Target, the DUF6916 domain-containing protein from Acidobacteriota: MLDTLNYEELAAQVNTKFLVTEMADPFELELIEATERRITPSQEVFSLIFLGPKDLLLPQRMYQLAHARLGDGVLFLVPIEHSETGVKYEAAFNRLINPADFKRD

Starting nanobody, numbered sequentially along the chain: QVQLVESGGGLVQPGGSLRLSCAASGSVESFYAVGWYRQAPGEQRESVASMNRGGGRAYADSVKGRFTISRDNAKNTVALQMNSLKPEDTAVYYCHAYGVSNDEIVSYWGQGTQVTVSS

Predicted structure:
């Protein structure tokens, strides 16, 4: 599921396309940024920033997405910027930490 | 390479029905989305219906309640049942699929099948 993948898996897919698959004309979002991960004693925080078409504004809600490498899943998308280049959306991740799960090699 | 081949088009009177079929050379259940588009002479291609991998279906407002998209994984086909046809449904209908090639989302298009609704 997209919402359970680790930061490294998600960040590796910056500049790749995701497909929104729940409408008659499915469309692409491009992952343009994985924000710098912030780690506290209790949580891991980061966001994915997507760019979508400028003439299609998605309301804030859960969306069914598909990705060629990461598979399918549902992400909560919030529109954060609307410009001539497109609409940016944020999927925010706020995860409880088990320190053993985040030890680096 | 994925190939999509449409069939089932033809001439029908208003109020009639047609069933379009799209045979795929790849597994239909592996597509992220499959669907139908149509294009009338002098007009832009428009979406008609789609079905995602989870089986969710969506339709253009102009065809809701009259058209039904379905897939048959055993036959590796996608179908569009078109009922209560109107002259404005006259168009070339194209099968479309979003699949994967080299770990990227790609589009596949059929060559189209003509649907004509006329007295």
């Amino acid at each position: 599921m997209l919402d359970t993948l680790n930061y490294e898996e998600l960040a590796a897919q910056v500049n790749t396309k995701f497909l929104v698959t729940e409408m008659a004309d499915p469309f692409e979002l491009e992952l343009i940024e994985a924000t710098e991960r912030r780690i506290t004693p209790s949580q891991e925080v980061f966001s994915l920033i997507f760019l979508g078409p400028k003439d299609l504004l998605l309301p804030q809600r859960m969306y069914q997405l598909a990705h060629a490498r990461l598979g399918d899943g549902v992400l909560f998308l919030v529109p954060i910027e609307h410009s001539e280049t497109g609409v940016k959306y944020e999927a925010a991740f706020n995860r409880l930490i088990n320190p053993a799960d985040f030890k680096r090699d | 390479q994925v190939q999509l081949v449409e069939s089932g088009g033809g001439l029908v009177q208003p109020g009639g029905s047609l069933r379009l079929s799209c045979a795929a050379s790849g597994s239909v259940e592996s597509f992220y989305a499959v669907g139908w588009y149509r294009q009338a002479p002098g007009e832009q291609r428009e979406s008609v219906a789609s079905m995602n991998r989870g089986g969710g279906r969506a339709y253009a407002d102009s065809v809701k309640g009259r058209f039904t998209i379905s897939r048959d994984n055993a036959k590796n086909t996608v179908a569009l049942q078109m009922n209560s046809l109107k002259p404005e449904d006259t168009a070339v209908y194209y099968c479309h699929a979003y699949g994967v090639s080299n770990d990227e989302i790609v589009s596949y298009w059929g060559q189209g099948t003509q649907v004509t609704v006329s007295s």

Every structure here was modelled, and whether a mutation strengthened, weakened or preserved binding was judged by computation, not by measurement.

## Tyrosine in place of Glu104

Glu104 sits in CDR3 of the nanobody, where it only grazed the target's Ala68. The mutation swapped its negative charge for a larger aromatic ring.

If the nanobody took on this mutation, its binding to the target was predicted to be impaired, so the starting design remained the running best. Tyr104 still did no more than graze Ala68. The contacts therefore don't explain the drop.

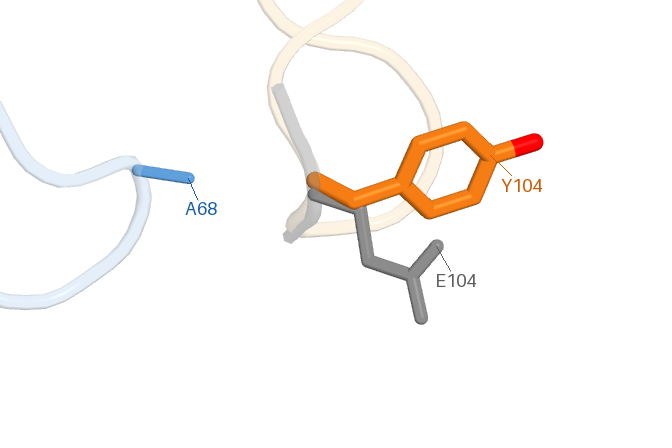
Tyrosine in place of the binder's Glu104, with the old side chain in gray, the new one in orange and the target's Ala68 in blue. Dashes in these pictures mark polar contacts in a single prediction; a bond that most other predictions lack is treated as absent in the text.

## Lysine in place of Tyr32

Tyr32, in CDR1, rested against the target's Ala66 and Ala68. Lysine replaced its ring with a long, flexible chain ending in a positive charge.

According to the prediction, the Lys32 mutant bound the target far better than the running best, and it was carried forward. Lys32 kept the contact with Ala66, gave up Ala68 and formed a salt bridge with the target's Asp72. Elsewhere, the binder's Ile105 lost its contact with Phe18. The new pairing of opposite charges may have contributed to the gain, though the model can't show that it was the main cause.

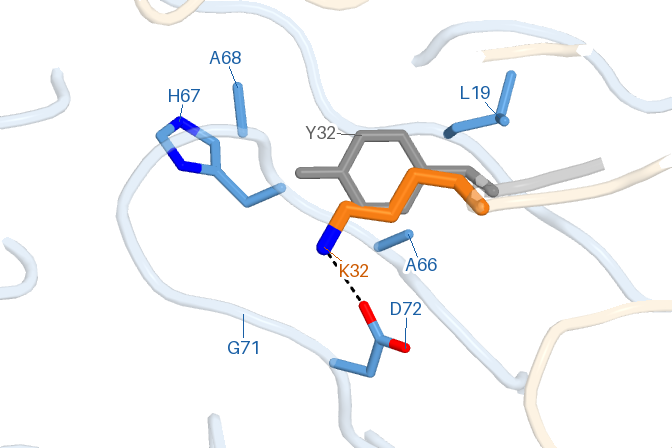
Lysine in place of the binder's Tyr32, shown near the target's Leu19, Ala66, His67, Ala68, Gly71 and Asp72.

## Tyrosine in place of Ile105

Ile105 is a CDR3 residue, and in the running best its greasy side chain lay against the target's Leu19. Tyrosine is bulkier and carries a polar hydroxyl group.

Of the two, the running best was predicted to be much the better binder, and it was kept. The model gave no dependable placement for the mutant, so its new contacts can't be read. A plausible reason is that the larger, partly polar side chain suited this greasy spot poorly.

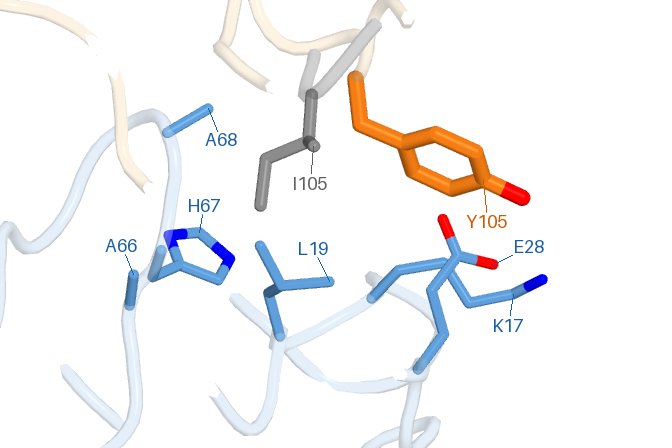
Tyrosine in place of the binder's Ile105, laid onto the earlier design's pose near the target's Lys17, Leu19, Glu28, Ala66, His67 and Ala68.

## Histidine, glycine, glutamate and isoleucine in place of Lys32, Ser50, Tyr59 and Val100

This mutant changed four positions at once. In CDR1, Lys32 touched Ala66 and held the salt bridge with Asp72. In CDR2, Ser50 hydrogen-bonded to the backbone of the target's Met23 and sat against Ala24 and Pro26, while Tyr59 merely brushed Ala24. In CDR3, Val100 rested on Ala68.

With all four mutations in place, binding was predicted to be impaired, and the running best stood. His32 kept Ala66 but lost the salt bridge, and Gly50 was left with only glancing contact with Met23 and Ala24. Glu59 and Ile100 touched what their predecessors had. Lost contacts at positions 32 and 50 may have mattered, but the four effects can't be separated.

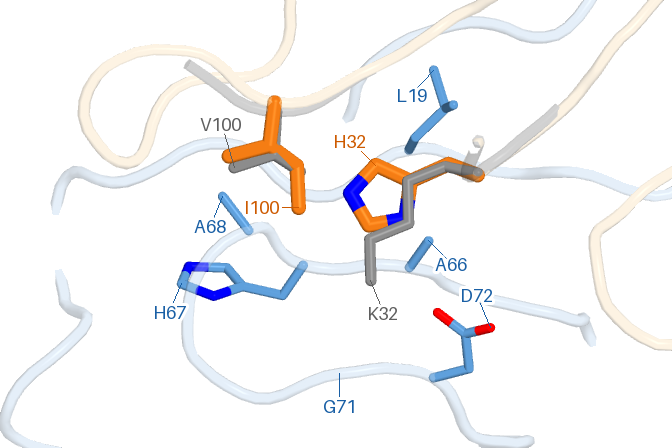
Histidine in place of the binder's Lys32 and isoleucine in place of Val100, near the target's Leu19, Ala66, His67, Ala68, Gly71 and Asp72.

## Leucine in place of Val100

Here Val100 changed alone. It lay against the target's Ala68, and leucine offered a slightly larger side chain of the same greasy character.

The prediction had the Leu100 mutant binding the target worse than the running best, which was retained. Leu100 still rested on Ala68, so the listed contacts don't account for the loss. Its extra size may have been unwelcome.

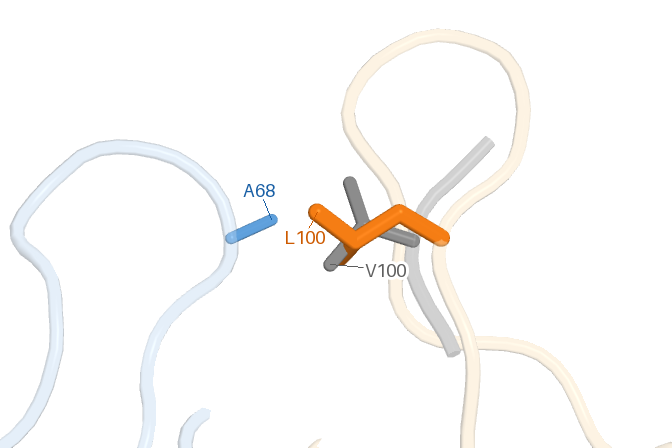
Leucine in place of the binder's Val100, beside the target's Ala68.

## Phenylalanine in place of Arg53

Arg53, in CDR2, formed a salt bridge with the target's Asp72. Phenylalanine removed the positive charge and put an uncharged aromatic ring there instead.

Between the running best and this mutant, neither was predicted to be the better binder, and the mutation was not carried forward. Phe53 only skimmed Asp72, while the binder's Ile105 regained contact with Phe18. Lys32 was also paired with Asp72 in the running best, which may be why losing Arg53's charge cost so little.

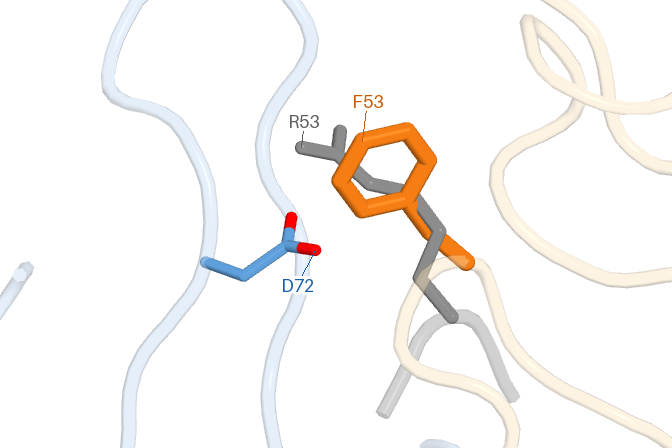
Phenylalanine in place of the binder's Arg53, near the target's Asp72.

## Tryptophan in place of Ser50

Ser50 is a small CDR2 residue. It hydrogen-bonded to the backbone of Met23 and touched Ala24 and Pro26 on the target. Tryptophan is the largest side chain available.

If the nanobody adopted Trp50, its binding was predicted to be severely impaired, so the running best was unchanged. Trp50 still touched Ala24 and Pro26, and hydrogen-bonded to the backbone of Ala24 instead of Met23. Around it, though, Tyr37 lost its packing against Asp25, Tyr98 lost a hydrogen bond to the backbone of Pro26, and Ser47 exchanged its packing on Ala24 for a hydrogen bond to that residue's backbone. The bulky side chain probably disturbed its neighbors.

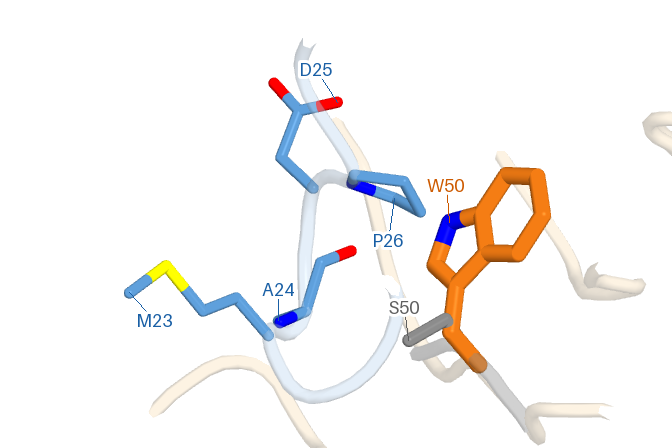
Tryptophan in place of the binder's Ser50, near the target's Met23, Ala24, Asp25 and Pro26.

## Aspartate, aspartate, glutamine and asparagine in place of Ser50, Asn52, Tyr59 and Tyr98

Three of these positions are in CDR2. Ser50 made the contacts just described, Asn52 hydrogen-bonded to the backbone of the target's Thr21 and packed against that residue, and Tyr59 brushed Ala24. The fourth, Tyr98 in CDR3, lay against Leu19 and Pro26 and hydrogen-bonded to the latter's backbone.

The prediction put this mutant far behind the running best, which stayed in place. No reliable pose emerged, so the new contacts are unknown. Two added negative charges and the loss of Tyr98's aromatic ring are both plausible causes, but nothing here separates them.

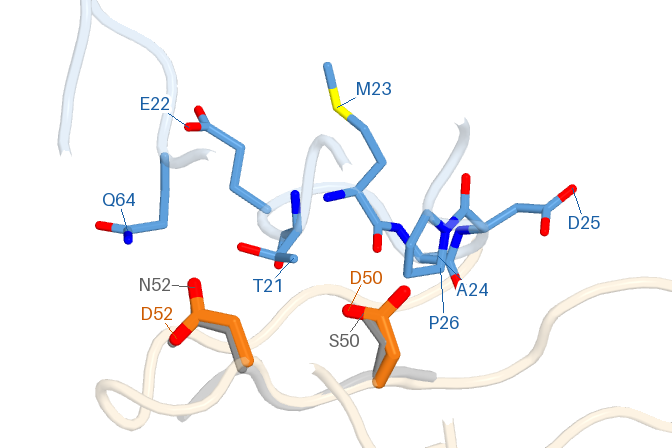
Aspartate in place of the binder's Ser50 and Asn52, laid onto the earlier design's pose near the target's Thr21, Glu22, Met23, Ala24, Asp25, Pro26 and Gln64.

## Leucine in place of Lys32

Position 32 in CDR1 came up again. Lys32 touched Ala66 and paired with Asp72, and leucine kept a chain of moderate size while giving up the charge.

Of the two, the Leu32 mutant was predicted to be the better binder, and it became the running best. Leu32 stayed against Ala66 without the salt bridge. The binder's Ile105 shifted its contacts from Leu19 to Lys17 and Phe18. Evidently the charge pairing was not essential in the model, and a greasy side chain probably suits Ala66 well.

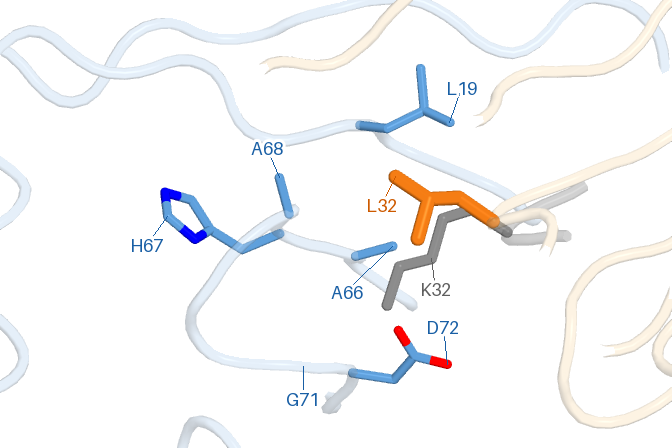
Leucine in place of the binder's Lys32, near the target's Leu19, Ala66, His67, Ala68, Gly71 and Asp72.

## Valine in place of Tyr98

Tyr98, in CDR3, packed against the target's Leu19 and Pro26 and hydrogen-bonded to the backbone of Pro26. Valine is much smaller and can't form that bond through its side chain.

With Val98, binding was predicted to be impaired, and the running best was kept. Val98 still met Leu19 but lost Pro26 altogether. The missing ring and hydroxyl group are the likely reason.

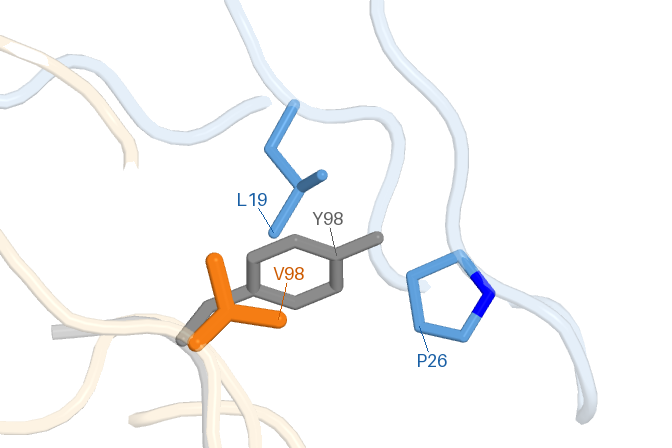
Valine in place of the binder's Tyr98, near the target's Leu19 and Pro26.

## Isoleucine in place of Arg57

Arg57 lies in CDR2 but had no steady contact with the target. Isoleucine replaced a charged side chain with a greasy one.

According to the prediction, the Ile57 mutant bound the target about as well as the running best, and the mutation was not adopted. Ile57 made no steady contact either, which fits a position that matters little to the interface.

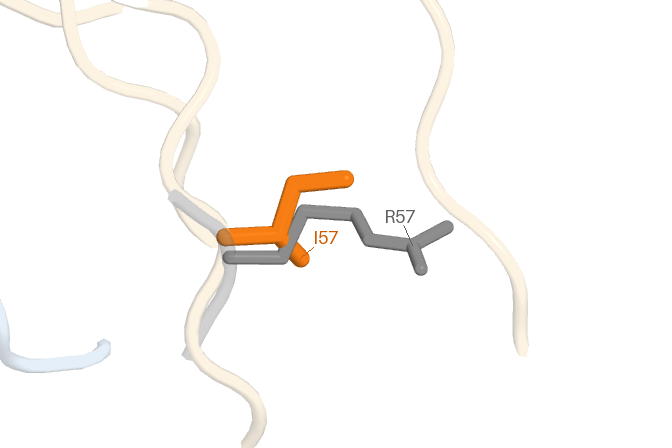
Isoleucine in place of the binder's Arg57, with no target residue close enough to be drawn.

## Valine, arginine, phenylalanine and leucine in place of Ala33, Ser50, Asp103 and Glu104

Ala33, in CDR1, grazed the target's Leu19, Thr21 and Pro26. Ser50, in CDR2, held its hydrogen bond to Met23's backbone and its packing on Ala24 and Pro26. In CDR3, Asp103 formed a salt bridge with the target's Arg69, and Glu104 brushed Ala68.

Of the two, the running best was predicted to be much the better binder, and it stood. Val33 settled more firmly on Thr21 and Pro26, and Leu32 gained Leu19. Arg50, however, lost the hydrogen bond, Phe103 touched Arg69 without a salt bridge, and Leu104 still only brushed Ala68. Asn52 also lost its hydrogen bond to Thr21's backbone, and Tyr37 its packing on Asp25. The broken charge pair and the bulk at position 50 are both suspects, with no way to choose between them here.

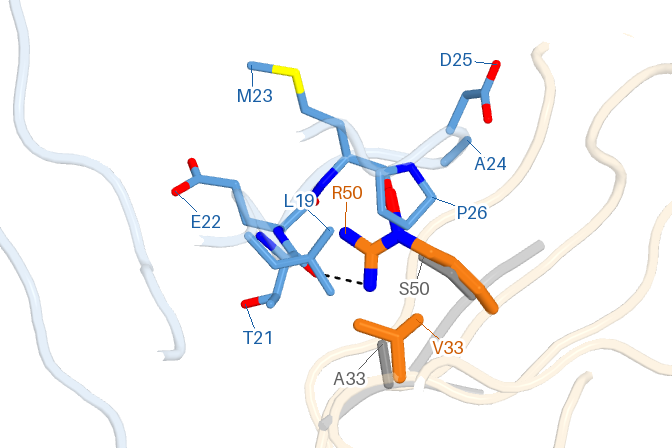
Arginine in place of the binder's Ser50 and valine in place of Ala33, near the target's Leu19, Thr21, Glu22, Met23, Ala24, Asp25 and Pro26.

## Alanine, tyrosine, phenylalanine and glycine in place of Leu32, Ser50, Tyr59 and Tyr98

Leu32 rested on the target's Ala66, Ser50 bonded to Met23's backbone and touched Ala24 and Pro26, and Tyr59 brushed Ala24. Tyr98 packed on Leu19 and Pro26 and hydrogen-bonded to Pro26's backbone.

Taking on all four mutations was predicted to impair binding severely, so nothing was carried forward. The model settled on no trustworthy pose. The mutant lost greasy surface at position 32 and the whole side chain at 98 while adding bulk at 50, and any of these could have contributed.

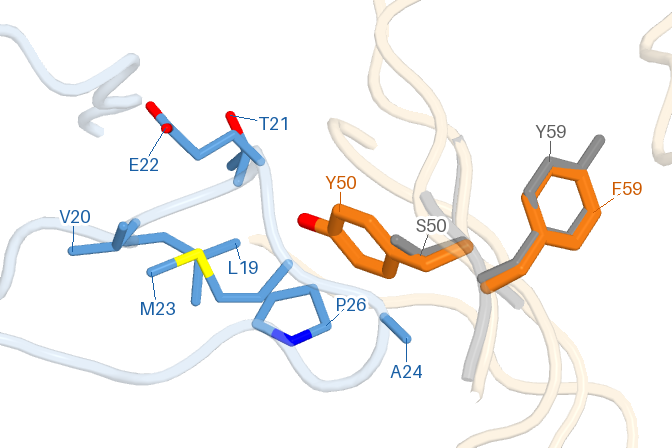
Tyrosine in place of the binder's Ser50 and phenylalanine in place of Tyr59, laid onto the earlier design's pose near the target's Leu19, Val20, Thr21, Glu22, Met23, Ala24 and Pro26.

## Alanine in place of Ser50

This time Ser50 changed alone. Alanine is similarly small but lacks the hydroxyl group that bonded to Met23's backbone.

The Ala50 mutant was predicted to bind no differently from the running best, which was left as it was. Ala50 kept its packing on Ala24 and Pro26 and lost only the hydrogen bond. That bond probably contributed little overall.

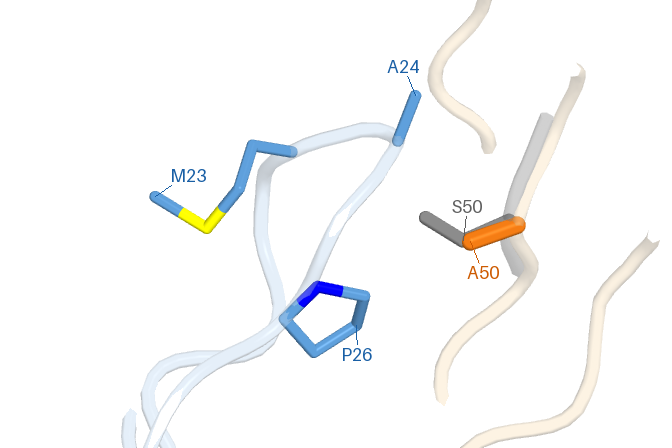
Alanine in place of the binder's Ser50, near the target's Met23, Ala24 and Pro26.

## Glutamate in place of Val106

Val106 is in CDR3 but made no steady contact with the target. Glutamate brought in a negative charge.

Neither the running best nor the Glu106 mutant was predicted to be the better binder, and the mutation was not kept. Glu106 made no steady contact, so its charge probably had little to act on.

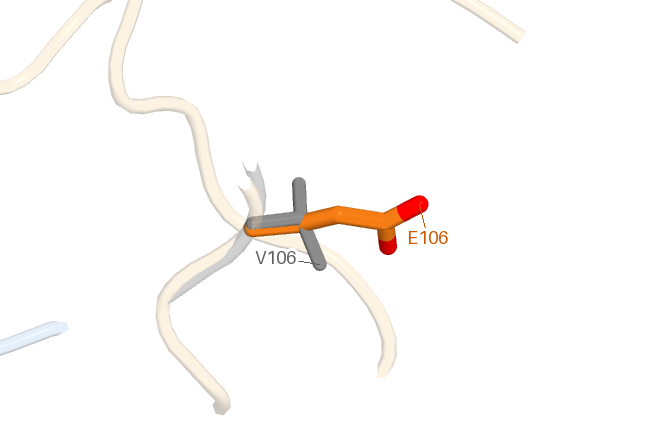
Glutamate in place of the binder's Val106, with no target residue close enough to be drawn.

## Tryptophan in place of Val100

Val100, in CDR3, lay against the target's Ala68. Tryptophan offered far more surface at the same spot.

If the nanobody carried Trp100, its binding was predicted to be impaired, and the running best held. Trp100 touched both His67 and Ala68. Leu32 gained Ala68, Ile105 gained Leu19, and Arg53 gained a hydrogen bond to His67's backbone, while Asn52 lost its bond to Thr21's backbone. More contacts did not mean a better prediction, perhaps because so large a side chain fits poorly here.

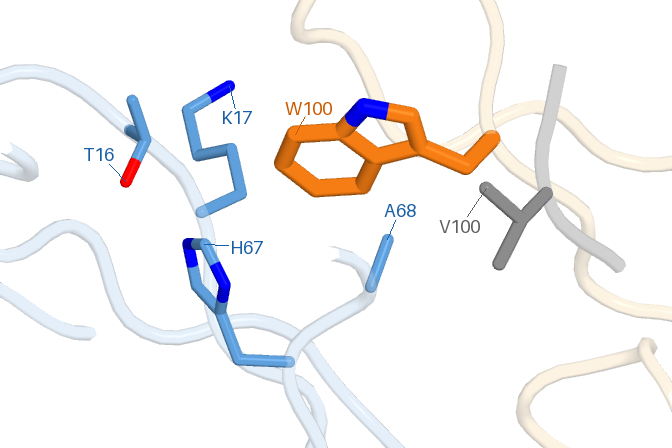
Tryptophan in place of the binder's Val100, near the target's Thr16, Lys17, His67 and Ala68.

## Asparagine, aspartate, glutamine and tryptophan in place of Arg53, Ala58, Tyr98 and Asp103

Arg53, in CDR2, was paired with the target's Asp72, and Ala58, also in CDR2, rested on Met23. In CDR3, Tyr98 packed on Leu19 and Pro26 and bonded to the latter's backbone, while Asp103 was paired with Arg69.

The prediction ranked this mutant far below the running best, which was retained. No dependable pose was found. Both salt-bridging side chains and an aromatic one had been removed together, which may explain the collapse without showing which loss mattered most.

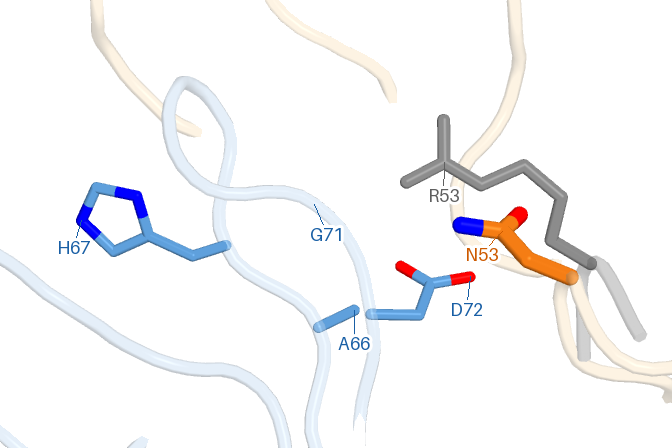
Asparagine in place of the binder's Arg53, laid onto the earlier design's pose near the target's Ala66, His67, Gly71 and Asp72.

## Leucine, valine, alanine and leucine in place of Phe31, Ala33, Ser50 and Gly54

Phe31, in CDR1, had no steady contact with the target, and neither did Gly54 in CDR2. Ala33 grazed Leu19, Thr21 and Pro26. Ser50 made its usual hydrogen bond to Met23's backbone and packed on Ala24 and Pro26.

Of the two, this mutant was predicted to be the better binder, and all four mutations were carried forward. Leu54 reached Met1, Gln64, Asp72 and Gly73, and Val33 packed on Thr21 and Pro26. Ala50 kept only Ala24, and Leu31 still made no steady contact. Asn52 gained hydrogen bonds to Thr21 and Gln64, and Ala58 gained Ala24. The added greasy surface at positions 54 and 33 may have helped, but the mutations were not separated.

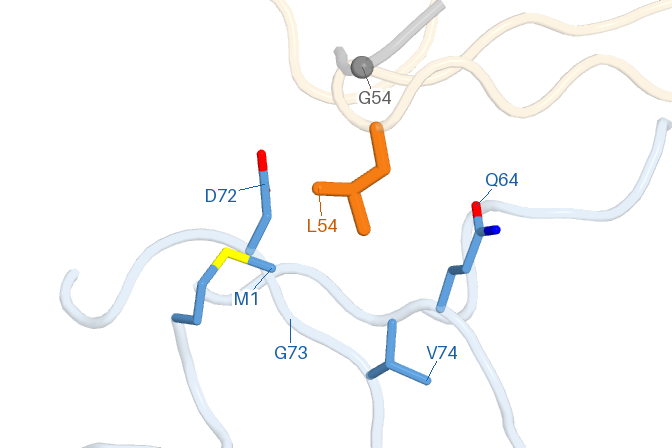
Leucine in place of the binder's Gly54, near the target's Met1, Gln64, Asp72, Gly73 and Val74.

## Asparagine in place of Ile105

Ile105, in CDR3, now packed on both Phe18 and Leu19 of the target. Asparagine is polar and smaller.

According to the prediction, the Asn105 mutant bound the target worse than the running best, which stayed as it was. Asn105 formed a hydrogen bond with Glu28 but left Phe18 and Leu19, and Ala58 lost Ala24. One new polar contact probably did not repay the lost greasy packing.

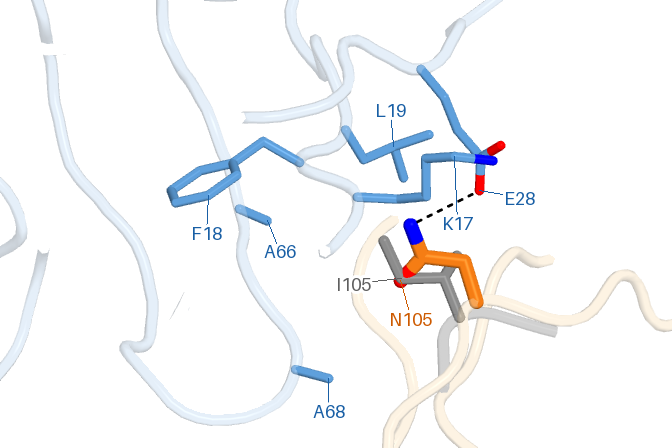
Asparagine in place of the binder's Ile105, near the target's Lys17, Phe18, Leu19, Glu28, Ala66 and Ala68.

## The final design

The overall best was the mutant with Leu31, Leu32, Val33, Ala50 and Leu54, predicted to bind far better than the starting nanobody.

Final nanobody: QVQLVESGGGLVQPGGSLRLSCAASGSVESLLVVGWYRQAPGEQRESVAAMNRLGGRAYADSVKGRFTISRDNAKNTVALQMNSLKPEDTAVYYCHAYGVSNDEIVSYWGQGTQVTVSS

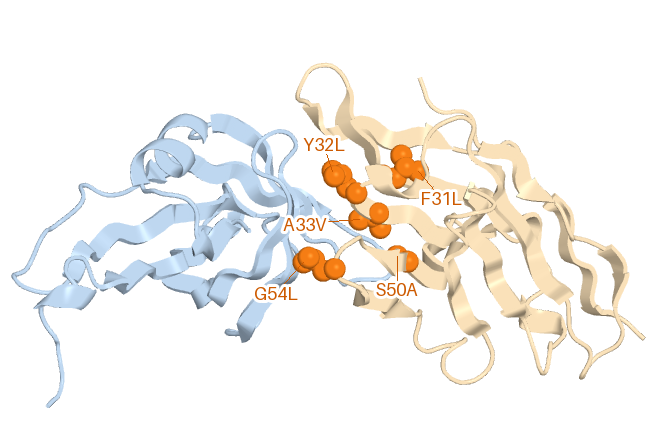
The whole final complex, with the target in pale blue, the binder in pale orange and the side chains that differ from the start as orange spheres.

## What this target wants from a binder

The predictions favor a greasy core with polar contacts around it. At position 105, isoleucine packed on Phe18 and Leu19, and both tyrosine and asparagine did worse there. At position 98, tyrosine is favored for its reach to Leu19 and Pro26. Valine alone was worse, and asparagine, glycine and glutamine appeared only in mutants that fared badly as a whole.

Position 32, against Ala66, favors a flexible, nonaromatic chain. Lysine improved on tyrosine, and leucine improved on lysine. Position 100, against Ala68, favors valine, since leucine and tryptophan were each worse alone.

Position 50 should stay small. Serine and alanine were equivalent, while tryptophan was far worse. Leucine at 54 and valine at 33 look promising for the contacts they gained, but they succeeded only as part of a group, and valine at 33 also appeared in a mutant that failed.

Among the polar contacts, Asp103 pairs with the target's Arg69, and Asn52 bonds to Thr21 and Gln64. Both are sensible to keep, although they were replaced only alongside other mutations. Arg53 pairs with Asp72, yet phenylalanine matched it when Lys32 was also present, so its value in the final design is unsettled. Tyr37 and Ser47 touch the Ala24 and Asp25 region and were never varied.

The predictions advise against bulk at positions 50 and 100 and against polar replacements at 105. Glu104 is best left alone, even though its contacts don't say why. Positions 57 and 106 tolerated the changes tried and offer little to gain.